The target was a putative zinc ribbon domain-containing protein from bacteria.

Target sequence: MARKCVSCGMPLRMAADCPGGDMSKDYCVHCAKPDGAMKSYGEVHRGMSQFLMRTQGIDAEAAERMATKMMAGMPAWAKA

Starting antibody Fv, with heavy and light chains each numbered sequentially: VH: QITLKESGPTLVKPTQTLTLTCTFSGFKGENLYTYRSWIRQPPGKALEWLASISWFDRKYYNPSLKSRLTVTKDTSKNQVVLTMTNMDPVDTATYYCARDLNHRFDYWGQGTLVTVSS VL: DIQMTQSPSSLSTSVGDRVTITCRASQDINDLLAWYQQKPGKAPKLLIYDADNLESGVASRFSGSGSGTDFTFTISSLQPEDVATYFCQQGYDYPLTFGQGTKLEIK

Predicted complex (target, then binder):
């Protein structure tokens, strides 16, 4: 099926989903820095934590724990 | 279940700026890769996508209208706002707020008819 | 921009008939096509996504097929409540674009 962002799991379906429209990238625009390189773990974790606070109605500590758990399941952040 | 509702003026004079607000609720547990989008439909004509905005403030605009459009969000109020400058009678349409999931629109507001007339 | 062309523009047929509507994209869009139903005074309702996937809660008489540039929407047995305008929409590239619509009526 559709490829997914290795950092956050977003389906990569159109060029605009990928940094700079480059569909050879395996991460999405939301996980890219302005220069097109992938964000760091800390940057993605912070963004995901803020998203979870808004959408789950949970406090920052709970959101950070949930973000850590979700990211641990992603190819980019899983330990070898 | 997400709900969306458009609000704003229903009558605008030519050259004025239109501001529309979409208020949404029911987004608990929503995927982080969804968008809020504005789409319009002139009477009896095809739908036209105008703009989309992500949870991470990434914005996309229809290139034919980009100089006239601004989309913003206020997450504290669960709102997305569309601003369209220099309105003309040809811009008379029903304006919809919708959710974009994987680049299709699975939830729509009821729409608001905006008439541009002297 | 990717142009979406529907055929026919309007269609009048009988309850129980098979209805077929086509949509052609001006370039290859893989399977990234959606179909919508719109009744007068109402917002569109998503029926089919990714060319052939039925949206949850949508009746099984609706189906879609195709890939690349040529797509088909089918109602296997037309019902009175299916009177509406039907639109295709490509989700392959910005700007997202819609077909001009097919108005379906019952004789």

All structures and binding effects described here were computed; none were measured.

## Candidate 1: heavy Phe56 to Ser

Swapping heavy phenylalanine 56 to serine, in CDR-H2, left predicted binding essentially unchanged. The phenyl ring had rested against target His30 and Gly47. Serine gave up Gly47 but stayed against His30 and formed a hydrogen bond with it, so the polar gain may have offset the lost packing. The starting design remained the incumbent, the best design so far.

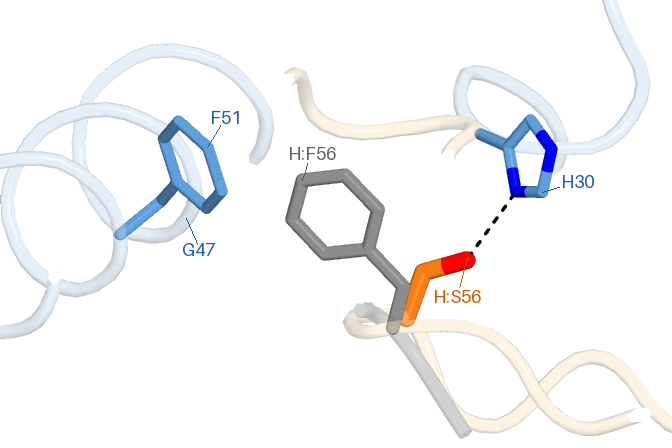
Heavy phenylalanine 56 (gray) to serine (orange), with target His30, Gly47 and Phe51 in blue. In every panel, a dashed line is a polar contact in that particular model; the discussion ignores those that don't recur across predictions.

## Candidate 2: light Tyr94 to Leu

Changing light tyrosine 94 to leucine, in CDR-L3, was predicted to boost binding. Both side chains lay against target Met14 and Ala16, but with leucine present, heavy Tyr60 also reached target Ala16 and heavy His103 met target Arg13. Removing the bulky ring may have let these neighbors settle closer. This candidate became the incumbent.

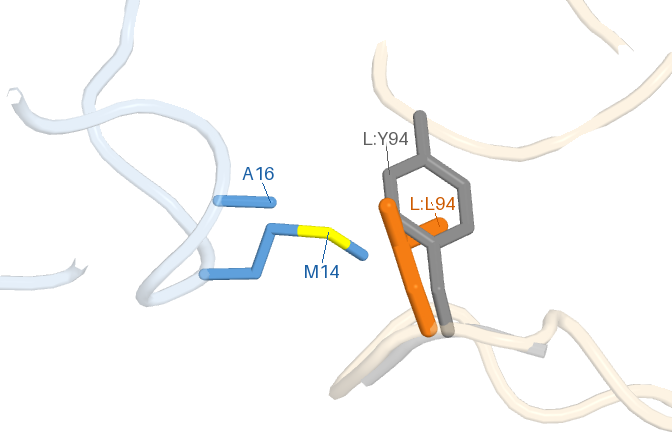
Light tyrosine 94 to leucine, beside target Met14 and Ala16.

## Candidate 3: heavy Tyr35 to Trp

The swap of heavy tyrosine 35 to tryptophan, in CDR-H1, ranked worse. Tyrosine had hydrogen-bonded to target His30, whereas tryptophan only grazed His30 and Asp17. Heavy Tyr60 also lost its hydrogen bond to the backbone of target Ala16, and heavy Phe56 left target Phe51. The larger indole apparently could not stand in for the phenol, and tyrosine stayed.

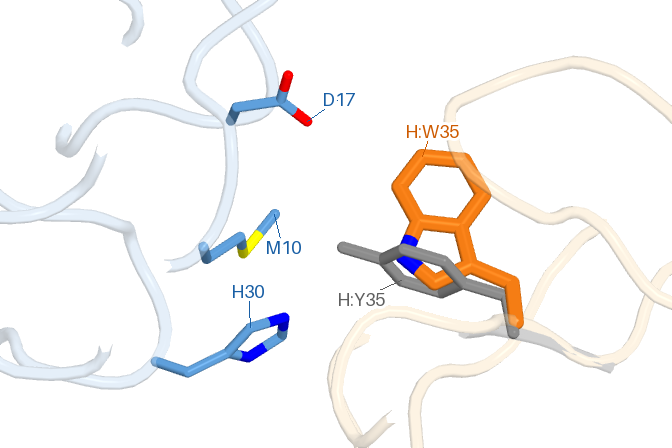
Heavy tyrosine 35 to tryptophan, with target Met10, Asp17 and His30.

## Candidate 4: light Leu94 to Phe

Predicted affinity was lower after the swap of light leucine 94 to phenylalanine. The new ring still met target Met14 and Ala16, but heavy His103 no longer packed against target Asp17. Together with the tyrosine result, this suggested that an aromatic ring here interfered with nearby heavy-chain contacts. Leucine was kept.

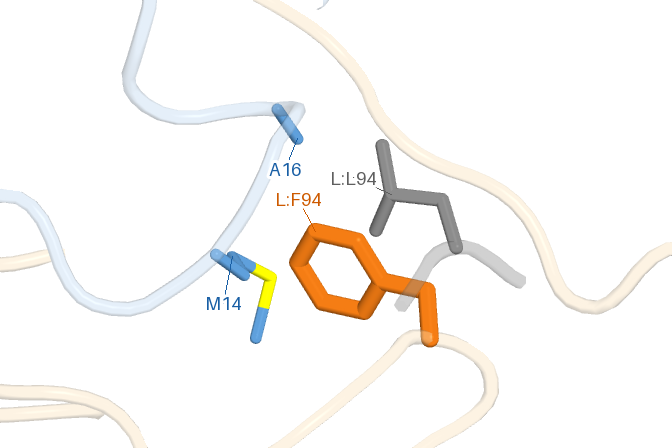
Light leucine 94 to phenylalanine, next to target Met14 and Ala16.

## Candidate 5: heavy Tyr33 to Glu

In CDR-H1, changing heavy tyrosine 33 to glutamate was predicted to destabilize the complex severely. Tyrosine had covered Met10 and Pro11 in a target loop. The variant could not be placed reliably, so its contacts were unknown, but a charged carboxylate was probably a poor substitute for a ring against those nonpolar side chains. The incumbent stood.

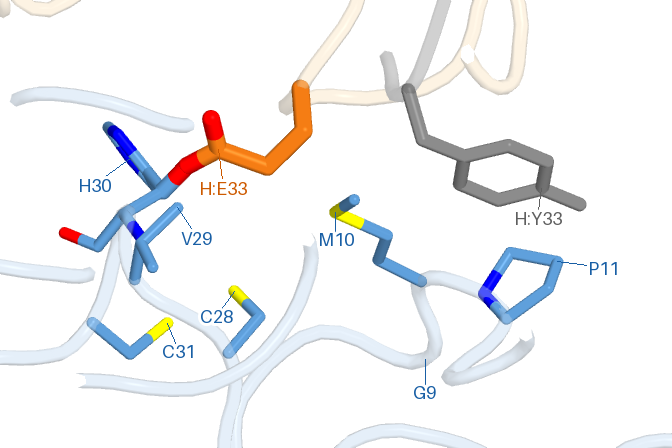
Heavy tyrosine 33 to glutamate, among target residues including Met10, Pro11 and His30.

## Candidate 6: heavy His103 to Asp

Predicted binding was greatly reduced by swapping heavy histidine 103 to aspartate, in CDR-H3. Histidine had nestled against target Arg13, Met14 and Asp17, with a hydrogen bond to Asp17. No trustworthy arrangement emerged for the variant. One plausible cause was repulsion, since an acid now replaced the partner of another acid. Histidine was retained.

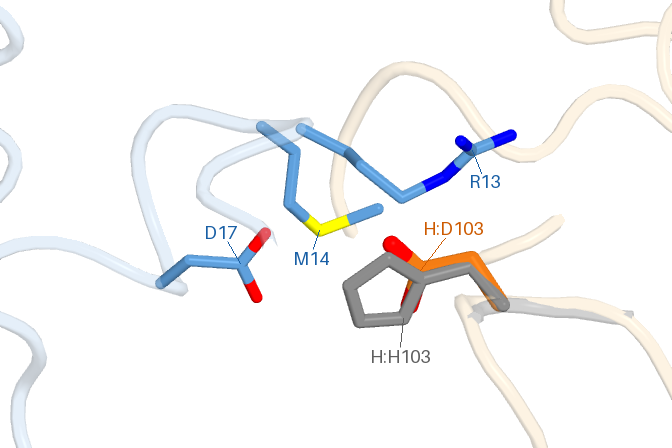
Heavy histidine 103 to aspartate, with the variant overlaid on the earlier design's pose beside target Arg13, Met14 and Asp17.

## Candidate 7: heavy Leu32 to Trp

Swapping heavy leucine 32 to tryptophan, in CDR-H1, was predicted to stabilize the complex. Leucine had touched target Cys8 and Phe51. Tryptophan kept both and extended to target Cys31 and the helical residues Val44, Gly47 and Met48, a largely nonpolar surface suited to a broad ring.

Nearby, heavy Glu30 gained contact with target Phe51, and heavy Tyr33 with target His30. In exchange, target Thr55 lost its backbone hydrogen bond with heavy Gly29 and its contact with heavy Trp55, while heavy Phe56 came away from target His30. The wider packing seemed to outweigh these losses, and the candidate became the incumbent.

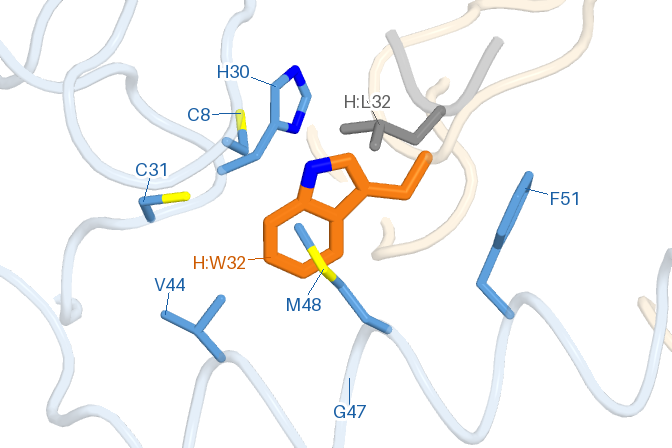
Heavy leucine 32 to tryptophan, with target Cys8, His30, Cys31, Val44, Gly47, Met48 and Phe51.

## Candidate 8: heavy His103 to Leu

The change of heavy histidine 103 to leucine ranked far worse and was dropped. Its modelled placement was too uncertain to compare with histidine's contacts at target Arg13, Met14 and Asp17. Because leucine is uncharged, repulsion could not account for both results at this position. The likelier common cause was loss of the imidazole ring and its hydrogen bond to target Asp17.

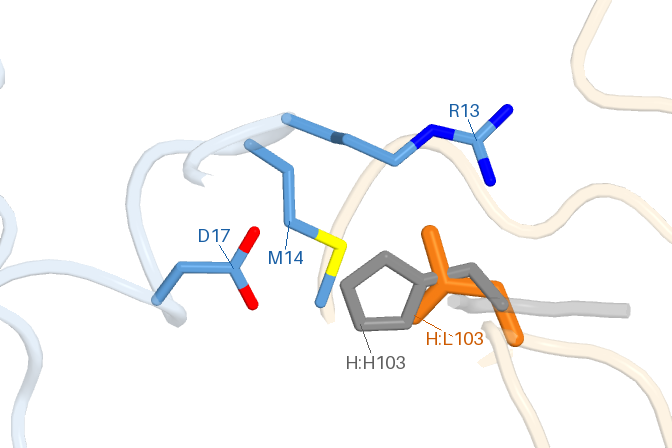
Heavy histidine 103 to leucine, near target Arg13, Met14 and Asp17.

## Candidate 9: heavy Tyr33 to Leu

Changing heavy tyrosine 33 to leucine was predicted to diminish binding sharply. On the target, leucine kept Met10 and His30 but traded Cys8 and Pro11 for Asp17 and Cys28. Target His30 lost its hydrogen bond with heavy Tyr35 and its packing with heavy Arg58, bonding instead to heavy Ser54 and the backbone of heavy Trp32. Heavy Asn31 also met target Met10. These new contacts did not compensate, suggesting that the site needed tyrosine's shape and that nonpolar character alone was insufficient. Tyrosine stayed.

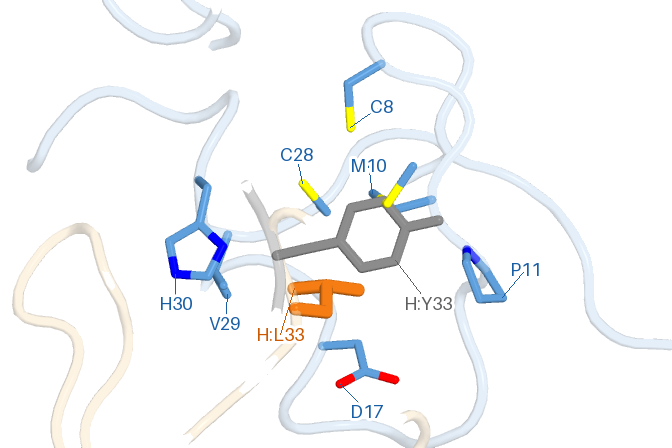
Heavy tyrosine 33 to leucine, among target residues including Cys8, Met10, Pro11, Asp17, Cys28 and His30.

## Candidate 10: light Leu32 to Ala

In CDR-L1, the swap of light leucine 32 to alanine ranked about level with the incumbent. Leucine had leaned on target Arg13, while alanine made no consistent contact. Heavy Asn102 lost its packing with target Arg13, as did heavy His103 with target Asp17, though heavy Trp55 regained target Thr55. Leucine's contribution therefore seemed small, but removing it brought no advantage, and the incumbent held.

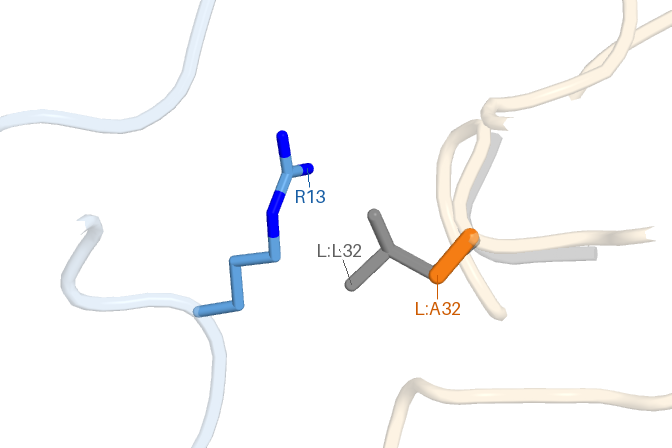
Light leucine 32 to alanine, beside target Arg13.

## Candidate 11: heavy Phe27 to Tyr

Predicted affinity was about the same after changing heavy phenylalanine 27 to tyrosine, in CDR-H1. Either ring sat against target Thr55, and the added hydroxyl found no hydrogen-bond partner on the target, which may explain the tie. Heavy Asn102 slipped off target Arg13 at no evident cost. The swap was not carried forward.

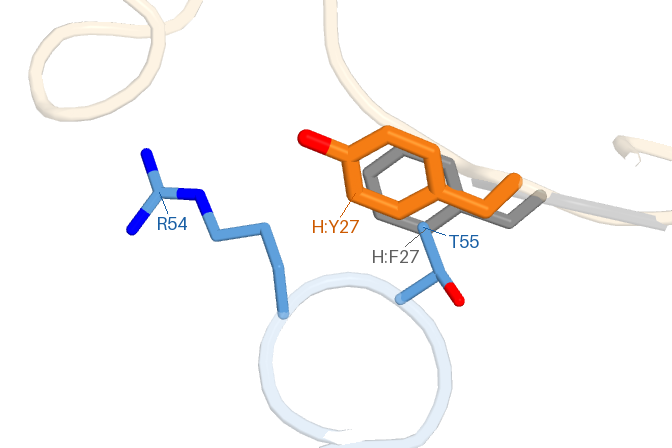
Heavy phenylalanine 27 to tyrosine, with target Arg54 and Thr55.

## Candidate 12: heavy Glu30 to Tyr

Swapping heavy glutamate 30 to tyrosine, also in CDR-H1, reduced predicted binding. Glutamate had lain against target Phe51, whereas tyrosine met target Met70. Heavy Phe56 recovered target His30, but heavy Trp32 lost target Cys31. The new contact may have come at the expense of the tryptophan's fit in the same loop. Glutamate was kept.

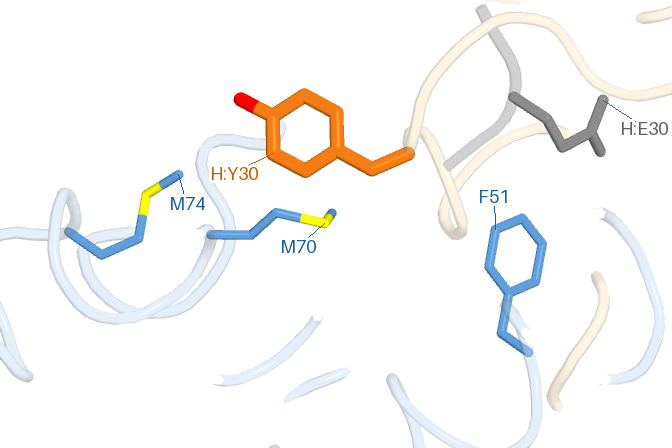
Heavy glutamate 30 to tyrosine, with the old binder overlaid on the new pose near target Phe51, Met70 and Met74.

## Candidate 13: heavy Asn102 to Met

The swap of heavy asparagine 102 to methionine, in CDR-H3, was predicted to diminish binding. Both residues touched target Pro11 and Arg13. Heavy Trp55 even added target Gln50, and heavy Phe56 added target His30, so the contacts did not explain why the longer, less polar side chain lost ground. The incumbent was unchanged.

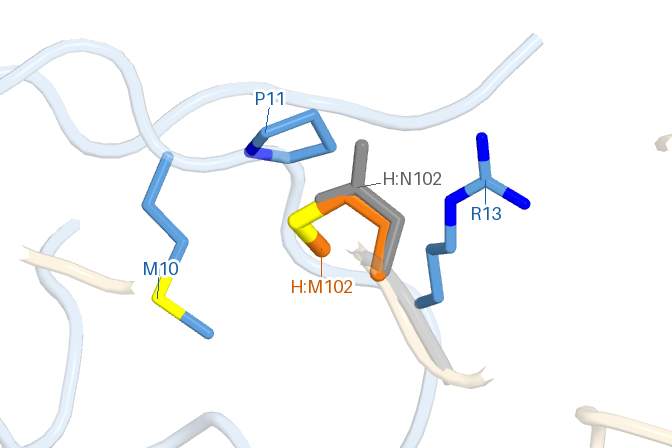
Heavy asparagine 102 to methionine, alongside target Met10, Pro11 and Arg13.

## Candidate 14: heavy Phe56 to Asp

Predicted binding was improved by changing heavy phenylalanine 56 to aspartate. In the incumbent, the ring had touched only target Gly47. Aspartate instead packed against target His30 and hydrogen-bonded to it, while heavy Tyr33 gained target Gly9 and heavy framework residue Thr75 reached target Arg54.

Serine had made the same kind of bond without a predicted benefit. A carboxylate may have been the better partner for histidine, although the two swaps were made in different backgrounds. This candidate took over as the incumbent.

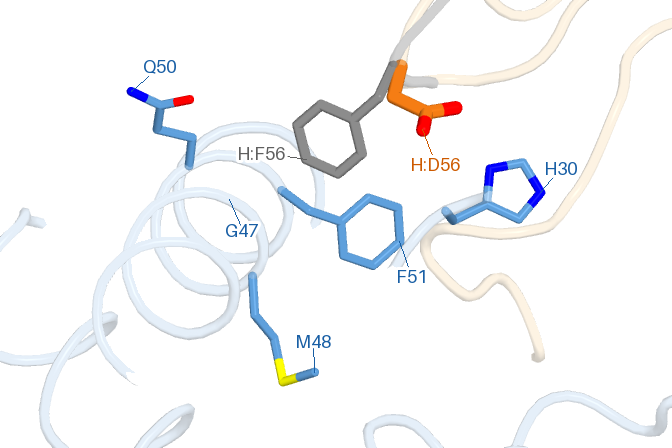
Heavy phenylalanine 56 to aspartate, with target His30, Gly47, Met48, Gln50 and Phe51.

## Candidate 15: heavy Trp32 to Phe

Predicted affinity was much lower after swapping heavy tryptophan 32 to phenylalanine. The smaller ring held on to target Cys8, Met48 and Phe51 but lost His30, Cys31, Val44 and Gly47. Being aromatic was apparently not enough: spanning this surface between the target's loops and helix seemed to take the full indole. Tryptophan remained.

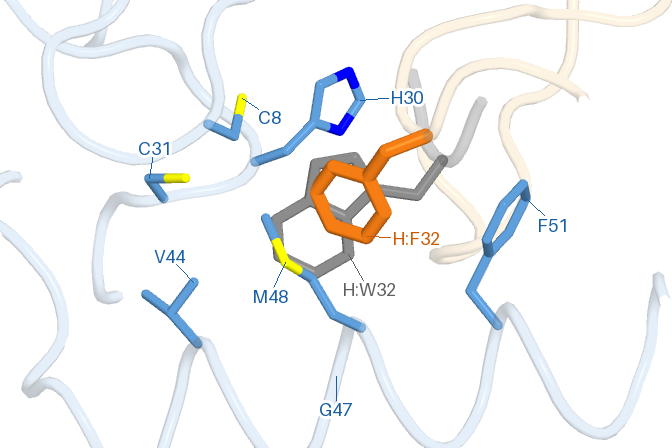
Heavy tryptophan 32 to phenylalanine, amid target Cys8, His30, Cys31, Val44, Gly47, Met48 and Phe51.

## Candidate 16: heavy Trp32 to Pro

The change of heavy tryptophan 32 to proline ranked far worse. Of the broad surface that tryptophan had covered, proline reached only target Phe51. Proline also restricts the backbone and might have distorted CDR-H1, though the lost packing was the simpler explanation. The swap was discarded.

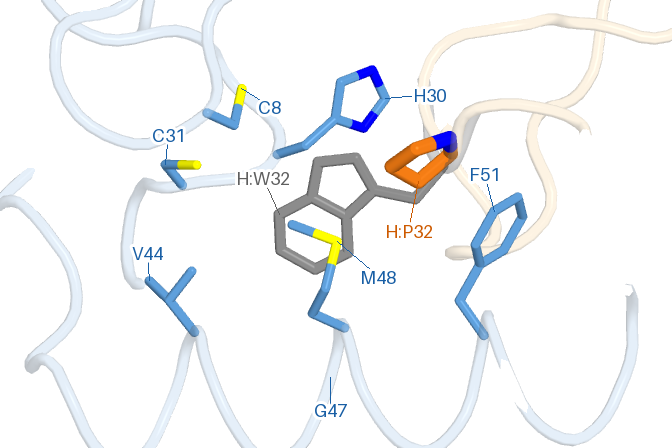
Heavy tryptophan 32 to proline, with target Cys8, His30, Cys31, Val44, Gly47, Met48 and Phe51.

## Candidate 17: light Leu32 to Phe

Swapping light leucine 32 to phenylalanine was predicted to boost binding. Target Arg13 was the partner both before and after, so any gain probably lay in the nature of that contact. An aromatic face can attract arginine's positive guanidinium group through a cation–π interaction, which neither leucine nor alanine can offer. The candidate became the incumbent.

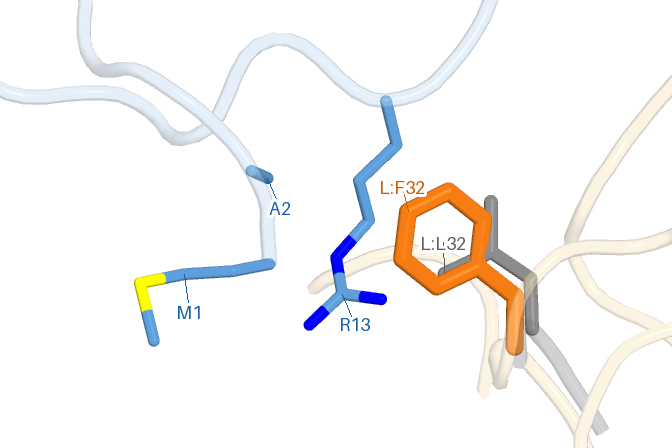
Light leucine 32 to phenylalanine, near target Met1, Ala2 and Arg13.

## Candidate 18: light Leu94 to Asn

Predicted binding was practically unchanged by swapping light leucine 94 to asparagine. Leucine had packed against target Met14 and Ala16, which asparagine merely brushed. Since a polar residue of similar size matched leucine while both aromatic residues ranked below it, avoiding bulk seemed to matter more here than nonpolar contact. The incumbent kept its leucine.

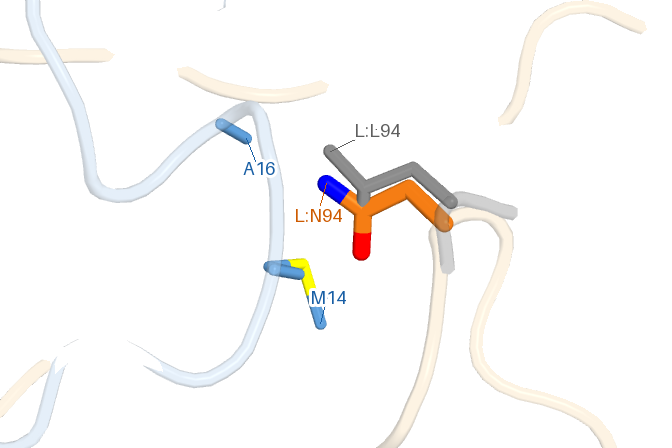
Light leucine 94 to asparagine, beside target Met14 and Ala16.

## The final design and what the predictions favored

Candidate 17 was the best overall and ranked far better than the start. It combined heavy leucine 32 to tryptophan, heavy phenylalanine 56 to aspartate, light leucine 32 to phenylalanine and light tyrosine 94 to leucine, and its interface was predicted with confidence.

Final sequence: VH: QITLKESGPTLVKPTQTLTLTCTFSGFKGENWYTYRSWIRQPPGKALEWLASISWDDRKYYNPSLKSRLTVTKDTSKNQVVLTMTNMDPVDTATYYCARDLNHRFDYWGQGTLVTVSS VL: DIQMTQSPSSLSTSVGDRVTITCRASQDINDFLAWYQQKPGKAPKLLIYDADNLESGVASRFSGSGSGTDFTFTISSLQPEDVATYFCQQGYDLPLTFGQGTKLEIK

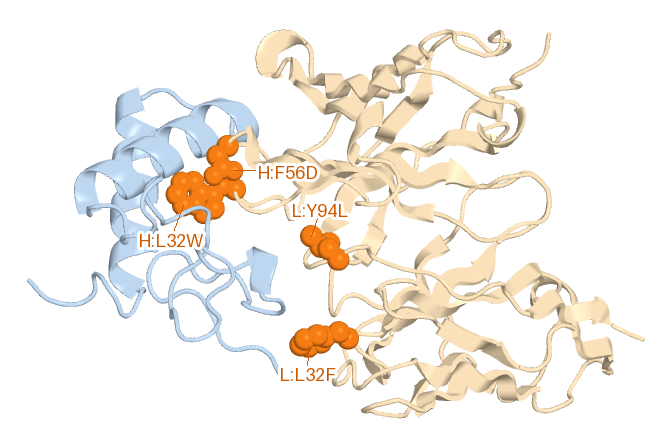
The whole final complex, with the target in pale blue, the binder in pale orange and the side chains that differ from the start as orange spheres.

The predictions favored an interface carried by heavy positions 32, 33 and 103, where the largest losses occurred. Heavy 32 called for tryptophan, broad enough to reach from target Cys8 and Cys31 to the helix bearing Val44, Met48 and Phe51. Heavy 33 did best with tyrosine over target Met10 and Pro11, and heavy 103 with a histidine hydrogen-bonded to target Asp17.

Around that core, they favored hydrogen-bond partners for target His30, supplied by heavy Tyr35 and Asp56. Target Arg13 was best met by an aromatic ring at light 32, alongside its salt bridge with light Asp50, a residue that was never varied. Light 94 suited a medium-sized side chain, polar or not, and heavy 27 accepted phenylalanine or tyrosine.

The predictions argued against smaller side chains at heavy 32, acidic or aliphatic replacements at heavy 33 and 103, and aromatic rings at light 94. They also disfavored the larger residues tried at heavy 30, 35 and 102, so added bulk was best reserved for places where the target offered a matching surface.